# Substitutions in a minibinder against a bacterial RNA methyltransferase

Target RNA methyltransferase: MSRSPAMPTVETITALDDPRVEPYRDVRDKDLRGRDKLFMAESELVIRRLLRTPERLHSLFLSPNKYERLRGAIDEADLQAPVYLADVELMTEIAGFHIHRGVLAAGCRPQWHEVTMSAALGHLREKTSLTLLLAEGIMNVDNMGGLFRNAAAFGVDGVLLDPACCDPLYRKAIRVSAGHTLSVPWAVSDDWTRDLRTLKETWGMKLIGAESDERAVPLWDVERTGRTAIIFGAEHDGLREATMGMCDQIAMIPMQPGVPSLNVAVASAVFLYALLRDETKTRK

Starting binder: DRRDNYEKVRVIIRRKDNPEDRRDIWLYYEKNNDEGDPSEENREDSVSMVASRFDPDEYEYEVV

The two are predicted to dock like this:
């Protein structure tokens, strides 16, 4: 039985060197990940997603007018994290880059043991209908963000990343994903071959590799099962041979001869649309 | 060609109590990113990111 939530501490920041906003000072993803175990999010849309899981918030850093716009969502979230207020000019000086909208949040990163396949995706194993997106060696944060945005758009249940993938919690990846790196469950594999085998043999999943390869069939000839994982490979190197060897099927998007390959985020949208177009996503 | 903006680094992740239990991870980093960070910092970031995905009490890593 829920009662009125506790109000967060709301404090005004007036000094450039205020220690309370240290996570926001000279914001670089690498420093936040390594030093603070934090991630940075910007935009009202993303912060509204974080407020649905307020335990992940370390703090909010807002201009006063953005605080007023978000007050209802903050109150409803029962937010325990502090809210810091400053005008946009001071926020920009503290952050060391231009703040367009007066909205920043620091979120808590999961520990390594919280993002293994078992820990982060294990709850999906028993679903009757299951679609996973697997990413092998995706190095570009824009492509990572795009993959997650497409995963959300087409109702992918979870994402598994190999250990060489870039960080889905870098600020740009979060922004490009429209915050869906914060809403679509994801894991990082610590043993790609073992995890692919587990998905195939224990979870009963059909593995489809997306690759322009001699063994590939046109995407229009591919049938999805009720339990399917689609694997996308590195931007220029594609899928590793060992990974393709584990796939039940390799598929490609038919294109005009002589044109360059599609961007991986674009290709993923085509794959997901084609394979999920008859899917009803009304059950969880 | 976007490939010209990337370089490779190899990271070996191995268990402290069984060095033959190892993973060879090839990862890419940007020579020039949108933030203007030096290439060496981008490499160090990619390596630390990979290392952070393994239990530091059980694993060690080496950049090759």
């Amino acid at each position: 039985m829920s009662r009125s939530p506790a109000m967060p501490t709301v404090e005004t920041i007036t000094a450039l060197d205020d220690p309370r906003v240290e996570p926001y000072r000279d914001v670089r993803d690498k420093d936040l990940r390594g030093r603070d175990k934090l991630f940075m999010a910007e935009s009202e849309l993303v912060i509204r997603r974080l407020l649905r899981t307020p335990e992940r918030l370390h703090s909010l850093f807002l201009s006063p007018n953005k605080y007023e716009r978000l007050r209802g969502a903050i109150d409803e979230a029962d937010l325990q994290a502090p809210v810091y207020l400053a005008d946009v000019e001071l926020m920009t000086e503290i952050a060391g880059f231009h703040i367009h909208r007066g909205v920043l949040a620091a979120g808590c990163r999961p520990q390594w043991h919280e993002v293994t396949m078992s820990a982060a995706l294990g709850h999906l194993r028993e679903k009757t209908s299951l679609t996973l997106l697997l990413a092998e060696g995706i190095m570009n944060v824009d492509n990572m963000g795009g993959l997650f945005r497409n995963a959300a758009a087409f109702g992918v249940d979870g994402v598994l990343l190999d250990p060489a993938c870039c960080d889905p919690l870098y600020r740009k990846a979060i922004r490009v994903s429209a915050g869906h790196t914060l809403s679509v469950p994801w894991a990082v594999s610590d043993d790609w071959t073992r995890d692919l085998r587990t998905l195939k043999e224990t979870w009963g999943m059909k593995l489809i590799g997306a690759e322009s390869d001699e063994r590939a069939v046109p995407l229009w000839d591919v049938e999805r099962t009720g339990r399917t994982a689609i694997i996308f490979g590195a931007e220029h190197d594609g899928l590793r041979e060992a990974t393709m060897g584990m796939c039940d099927q390799i598929a490609m998007i038919p294109m005009q001869p002589g044109v360059p390959s599609l961007n991986v985020a674009v290709a993923s949208a085509v794959f997901l649309y084609a394979l999920l177009r008859d899917e009803t996503k009304t059950r969880k | 060609d976007r490939r010209d903006n990337y370089e490779k680094v190899r990271v070996i992740i191995r268990r402290k109590d069984n060095p033959e239990d190892r993973r060879d991870i090839w990862l890419y980093y940007e020579k020039n990113n949108d933030e203007g960070d030096p290439s060496e910092e981008n490499r160090e970031d990619s390596v630390s990111m990979v290392a952070s995905r393994f239990d530091p009490d059980e694993y060690e890593y080496e950049v090759v």

All structures and outcomes below were computational predictions, assessed at the binding interface rather than measured.

## 1. Y6F and F54R

Taken together, Y6F and F54R were predicted to disfavor binding strongly. Binder Y6, in strand 1, had packed against target M139, and loop residue F54 against target P163 and D190. The variant could not be placed reliably on the target, leaving each substitution's role unknown, and the starting design remained the incumbent.

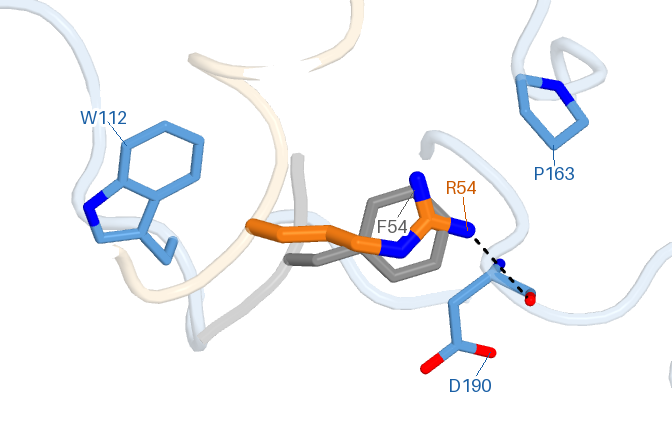
F54R near target W112, P163 and D190, with the old side chain gray, the new one orange and target residues blue. In every panel, a dashed line is a polar contact in that particular model; the text goes by what most predictions agree on, which may be fewer bonds.

## 2. D55N

The predicted affinity conferred by D55N exceeded that of the incumbent. This loop position rested against target W112 both before and after. Contacts alone did not explain the gain, although a neutral amide may sit more comfortably than a carboxylate beside an aromatic ring. D55N was carried forward.

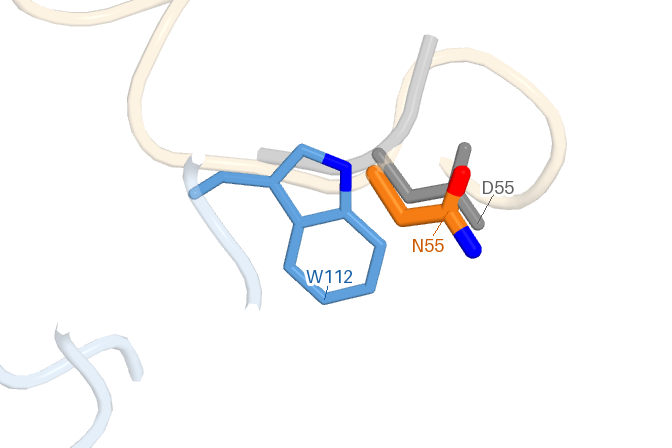
D55N beside target W112.

## 3. I25W, D45Q, M49R and Y59F

Bearing I25W, D45Q, M49R and Y59F, the binder was predicted to bind less strongly. In helix 1, Q45 lacked the aspartate's salt bridge to target R33 and hydrogen bond to Y170, while R49 traded packing on target D167 for R33 and bonded to the A164 and C165 backbone. On the strands, W25 added a hydrogen bond to target D162, and F59 lost a marginal contact. The lost charge pair may have outweighed the additions; none was retained.

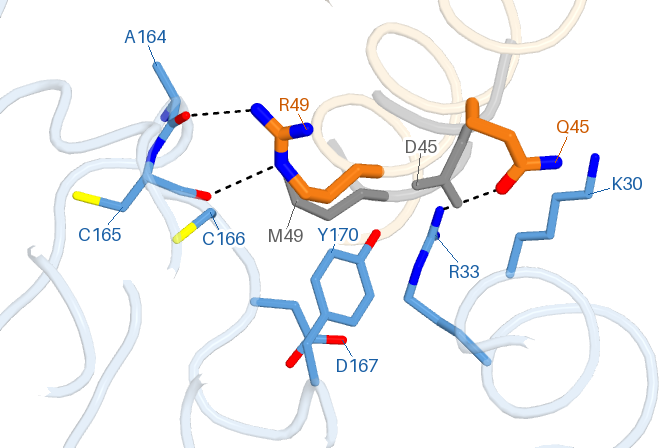
M49R and D45Q near target K30, R33, A164 to D167 and Y170.

## 4. M49Q

Taken on its own, M49Q appeared to disfavor binding in the model. Methionine had packed against target C166 and D167; glutamine instead lay against target R33 and hydrogen-bonded to the D167 backbone. Binder R53 also lost its bond to the target C166 backbone, suggesting that the cost depended partly on this neighbor. M49 was kept.

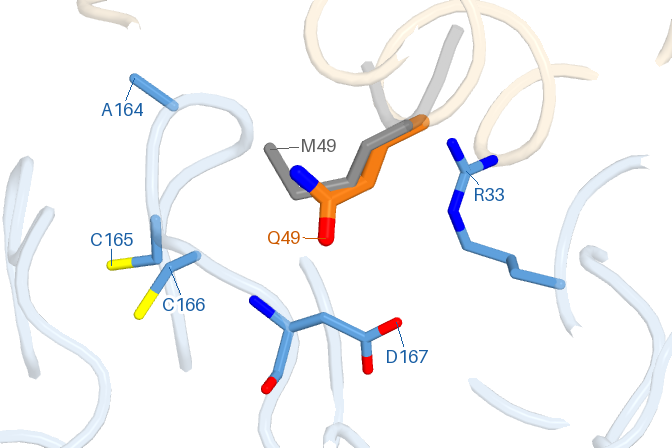
M49Q near target R33, C166 and D167.

## 5. D37Y

The computed affinity with D37Y trailed that of the incumbent. The loop aspartate had formed salt bridges with target R28 and K30, whereas tyrosine contacted target N140, V141 and C166. Binder R3, Y6 and D34 also lost contacts, so removing the charge probably unsettled the wider interface. D37 was kept.

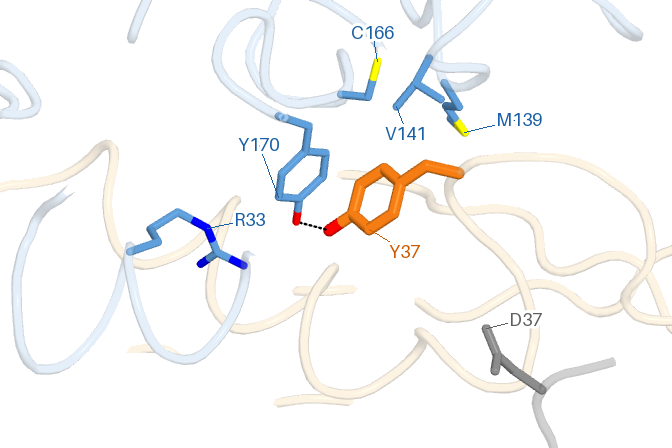
D37Y, with the old binder laid onto the new pose, near target M139, V141 and C166.

## 6. L27T and N33D

With L27T and N33D, the binder was predicted to bind far less strongly. No dependable complex emerged, although L27 in strand 2 had only grazed target A164 and loop residue N33 had no stable partner. Those contacts did not explain the loss, and the incumbent stood.

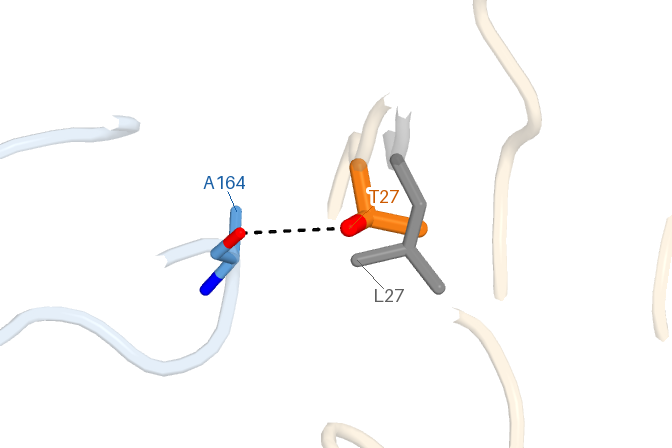
L27T beside target A164.

## 7. D45Y

In isolation, D45Y was predicted to disfavor binding. Tyrosine packed against target K30, R33 and Y170 and hydrogen-bonded to D167, but forfeited the salt bridge to R33 and the hydrogen bonds to R33 and Y170. Bulk apparently could not replace a carboxylate at this basic patch, and D45 was kept.

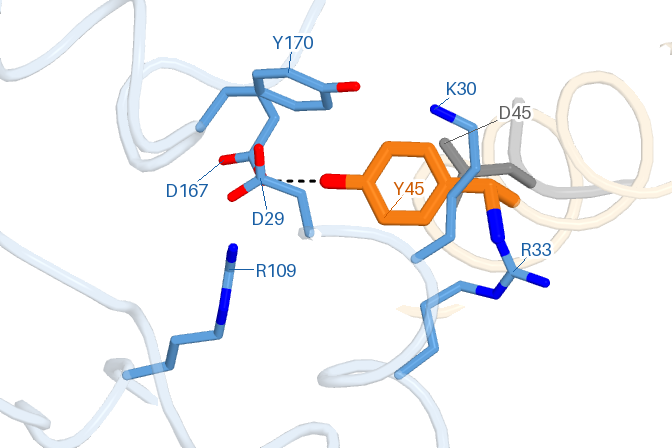
D45Y among target K30, R33, D167 and Y170.

## 8. D45F

The modelled affinity with D45F fell far below that of the incumbent, which was retained. No reliable binding arrangement was found. Phenylalanine offers neither the aspartate's charge nor tyrosine's hydroxyl, plausibly leaving target R33 and Y170 without a polar partner.

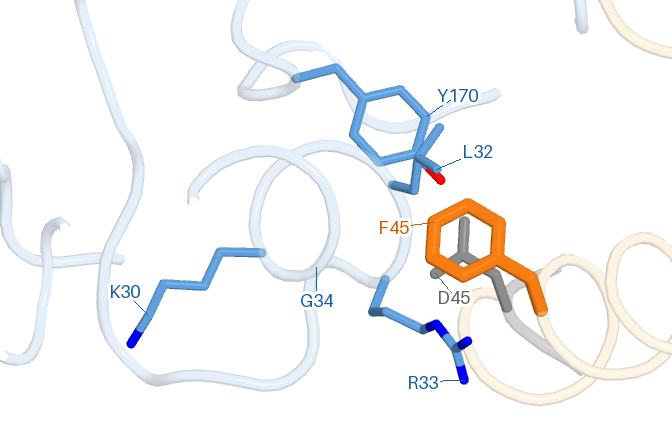
D45F near target K30, R33 and Y170.

## 9. N42Q

Bearing N42Q, the binder was expected to bind less strongly. Lengthening this helix 1 side chain by one methylene removed its hydrogen bond to target K30. Binder Y6 and Y28 also left target M139, which binder L27 now touched, suggesting a subtle shift in placement. N42 was kept.

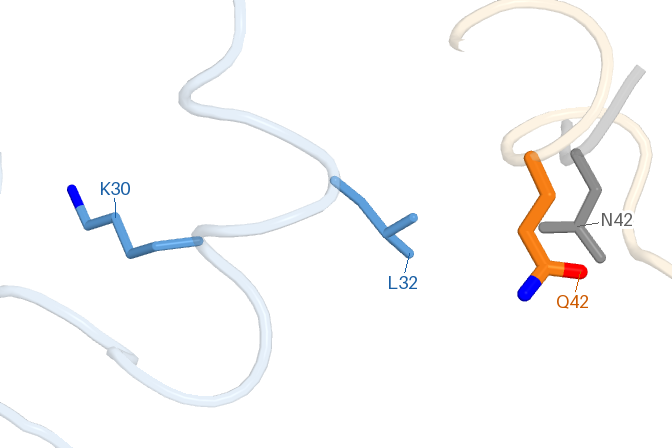
N42Q near target K30 and L32.

## 10. W26I, S46R, M49Q and R53Y

As a set, W26I, S46R, M49Q and R53Y were predicted to favor binding, and all were carried forward. In helix 1, Y53 still packed on target V188 but gave up arginine's backbone hydrogen bonds to target P163, C165 and C166. R46, replacing an unengaged serine, bonded to the target A164 and C165 backbone, and Q49 also reached C165. Strand position 26 still only brushed target A164.

Backbone bonding had thus moved along the helix, perhaps explaining why M49Q, unfavorable alone, was accommodated here. No single substitution could be credited.

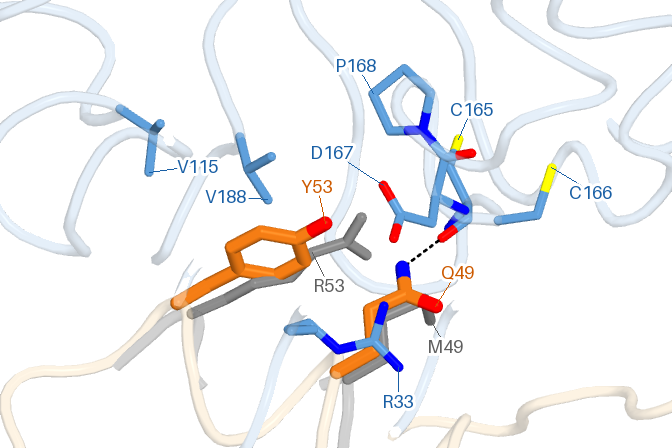
R53Y and M49Q near target R33, C165, D167 and V188.

## 11. R3N and P56I

The predicted affinity with R3N and P56I roughly equaled that of the incumbent, which stood. N3 lost the salt bridge to target D237 but added a hydrogen bond to H236, while I56 lost proline's packing on target W112. These loop contacts were either minor or offset by the new bond.

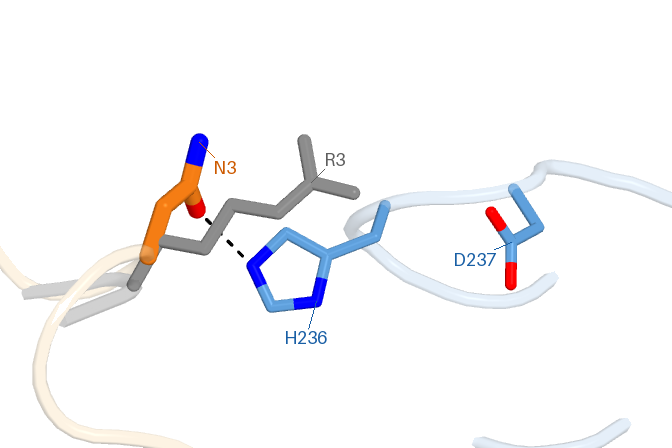
R3N near target H236 and D237.

## 12. N33D

Carrying N33D, the binder was predicted to bind with essentially unchanged strength. The new loop aspartate formed a salt bridge with target K30 as binder E41 lost its own, so the lysine seemingly just changed partners. N33D was not adopted.

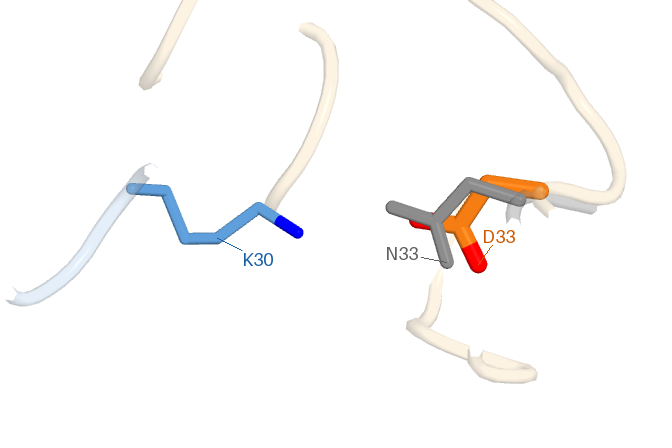
N33D beside target K30.

## 13. R3P, K8R, D37Y and D45A

Together, R3P, K8R, D37Y and D45A appeared to disfavor binding in the prediction. P3, Y37 and A45 lost salt bridges to target D237, R28 and R33, respectively, and strand position 8 stayed out of contact. Binder E41 also lost its bridge to target R28. Removing acids from the basic patch was a likely cause, consistent with trials 5, 7 and 8. The incumbent stood.

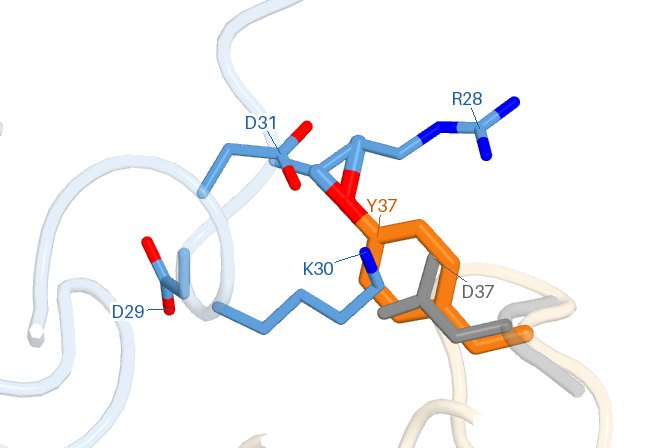
D37Y near target R28 to D31.

## 14. R3K, Y6F, E41D and R46K

The computed affinity with R3K, Y6F, E41D and R46K lay far below that of the incumbent, which was retained. K3 moved from target H236 and D237 to M139, and F6 lost contact with target M139 and N140. The shorter D41 no longer reached target R28 or K30, while K46 kept the backbone bond to target C165 but not A164. Although each substitution was conservative, reach and hydrogen-bonding groups apparently mattered collectively.

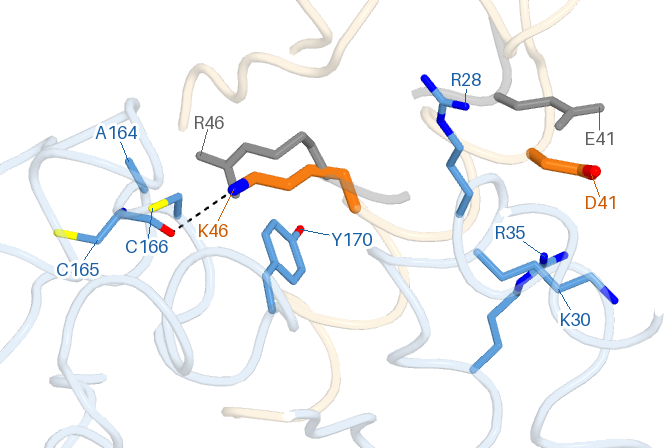
R46K and E41D near target R28, K30, A164 and C165.

## 15. R3P

Bearing R3P alone, the binder had about the same predicted affinity. Proline still packed on target H236 without the salt bridge to D237. That bridge therefore seemed dispensable, pointing to the other substitutions as the source of the loss in trial 13. R3 was kept.

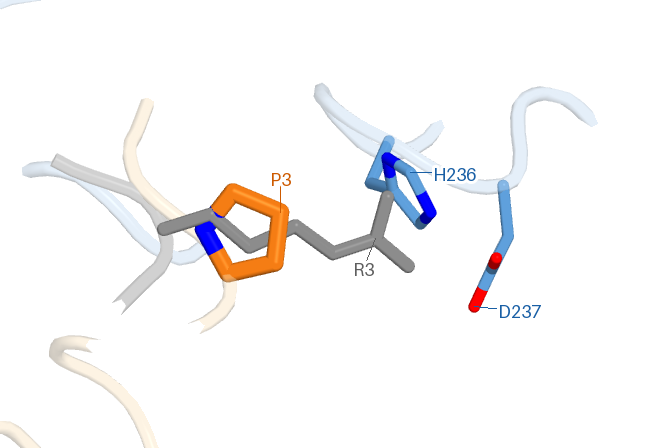
R3P near target H236 and D237.

## 16. R23E, I25L, E35L and Y53R

In combination, R23E, I25L, E35L and Y53R were predicted to disfavor binding strongly. In strand 2, E23 replaced a salt bridge to target D191 with a like-charge approach and lost a backbone bond to D190, while L25 lost target A164. Loop residue L35 gave up a salt bridge to target R171. R53 regained its backbone bonds, but the disrupted charge pairs probably dominated. The incumbent stood.

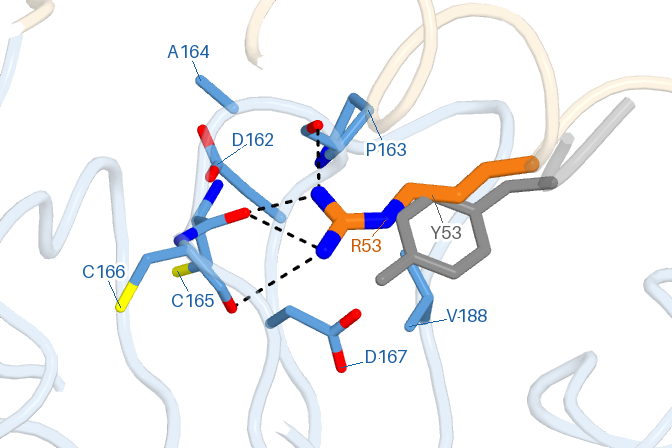
Y53R near target P163, C165, C166 and V188.

## 17. L27T and S48E

The predicted affinity conferred by L27T and S48E exceeded that of the incumbent, and both were adopted. T27 kept its packing on target A164 and added a hydrogen bond to that residue's backbone. E48, replacing a helix 1 serine without stable contacts, gave target R33 another salt bridge. Either could have contributed. Since N33D had been neutral in trial 12, the loss in trial 6 probably reflected that particular pairing or background.

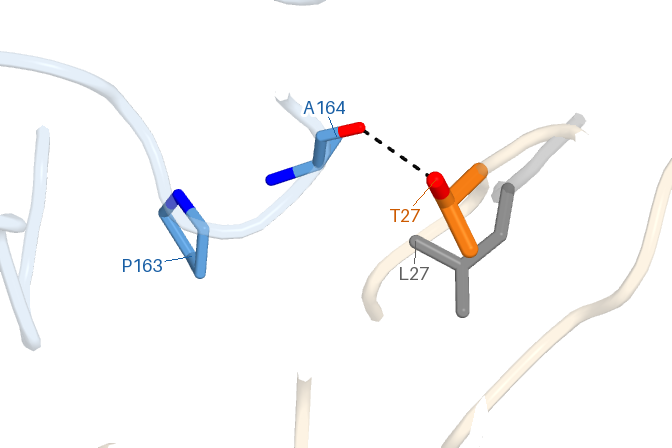
L27T near target P163 and A164.

## Final design and target preferences

The best design combined W26I, L27T, S46R, S48E, M49Q, R53Y and D55N, with a confidently modelled interface and far better predicted binding than the start.

Final binder: DRRDNYEKVRVIIRRKDNPEDRRDIITYYEKNNDEGDPSEENREDRVEQVASYFNPDEYEYEVV

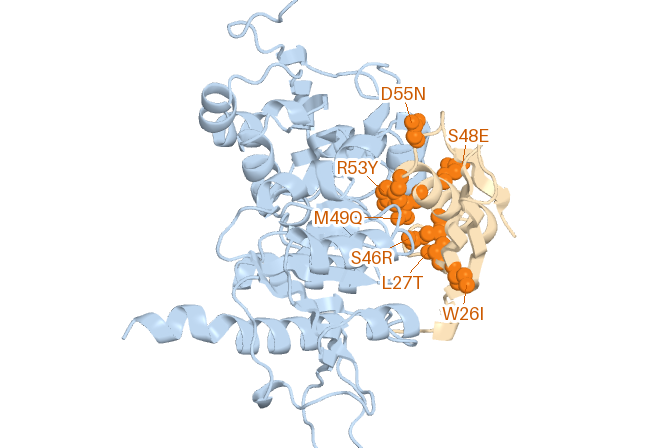
The final complex, with the target pale blue, the binder pale orange and side chains differing from the start as orange spheres.

The predictions favored acids facing target R28, K30 and R33, supplied by binder D37, E41, D45 and E48. Binder D45 had the clearest support, since every variant replacing it fared worse. Along the target backbone at A164 and C165, they favored hydrogen-bond donors, namely binder T27, R46 and Q49, though the evidence came from combined substitutions.

Around these, the favored design packed binder Y6 and Y28 on target M139, I25 on P163 and A164, and Y53 on V188. It also paired binder R23 with target D191 and placed neutral N55 against target W112. Binder position 3 tolerated small and large side chains.

The predictions argued against uncharged replacements at binder positions 37 and 45 and against lengthening N42. Less directly, they disfavored an acid beside target D191, shortening binder E41 and removing the hydroxyl of binder Y6.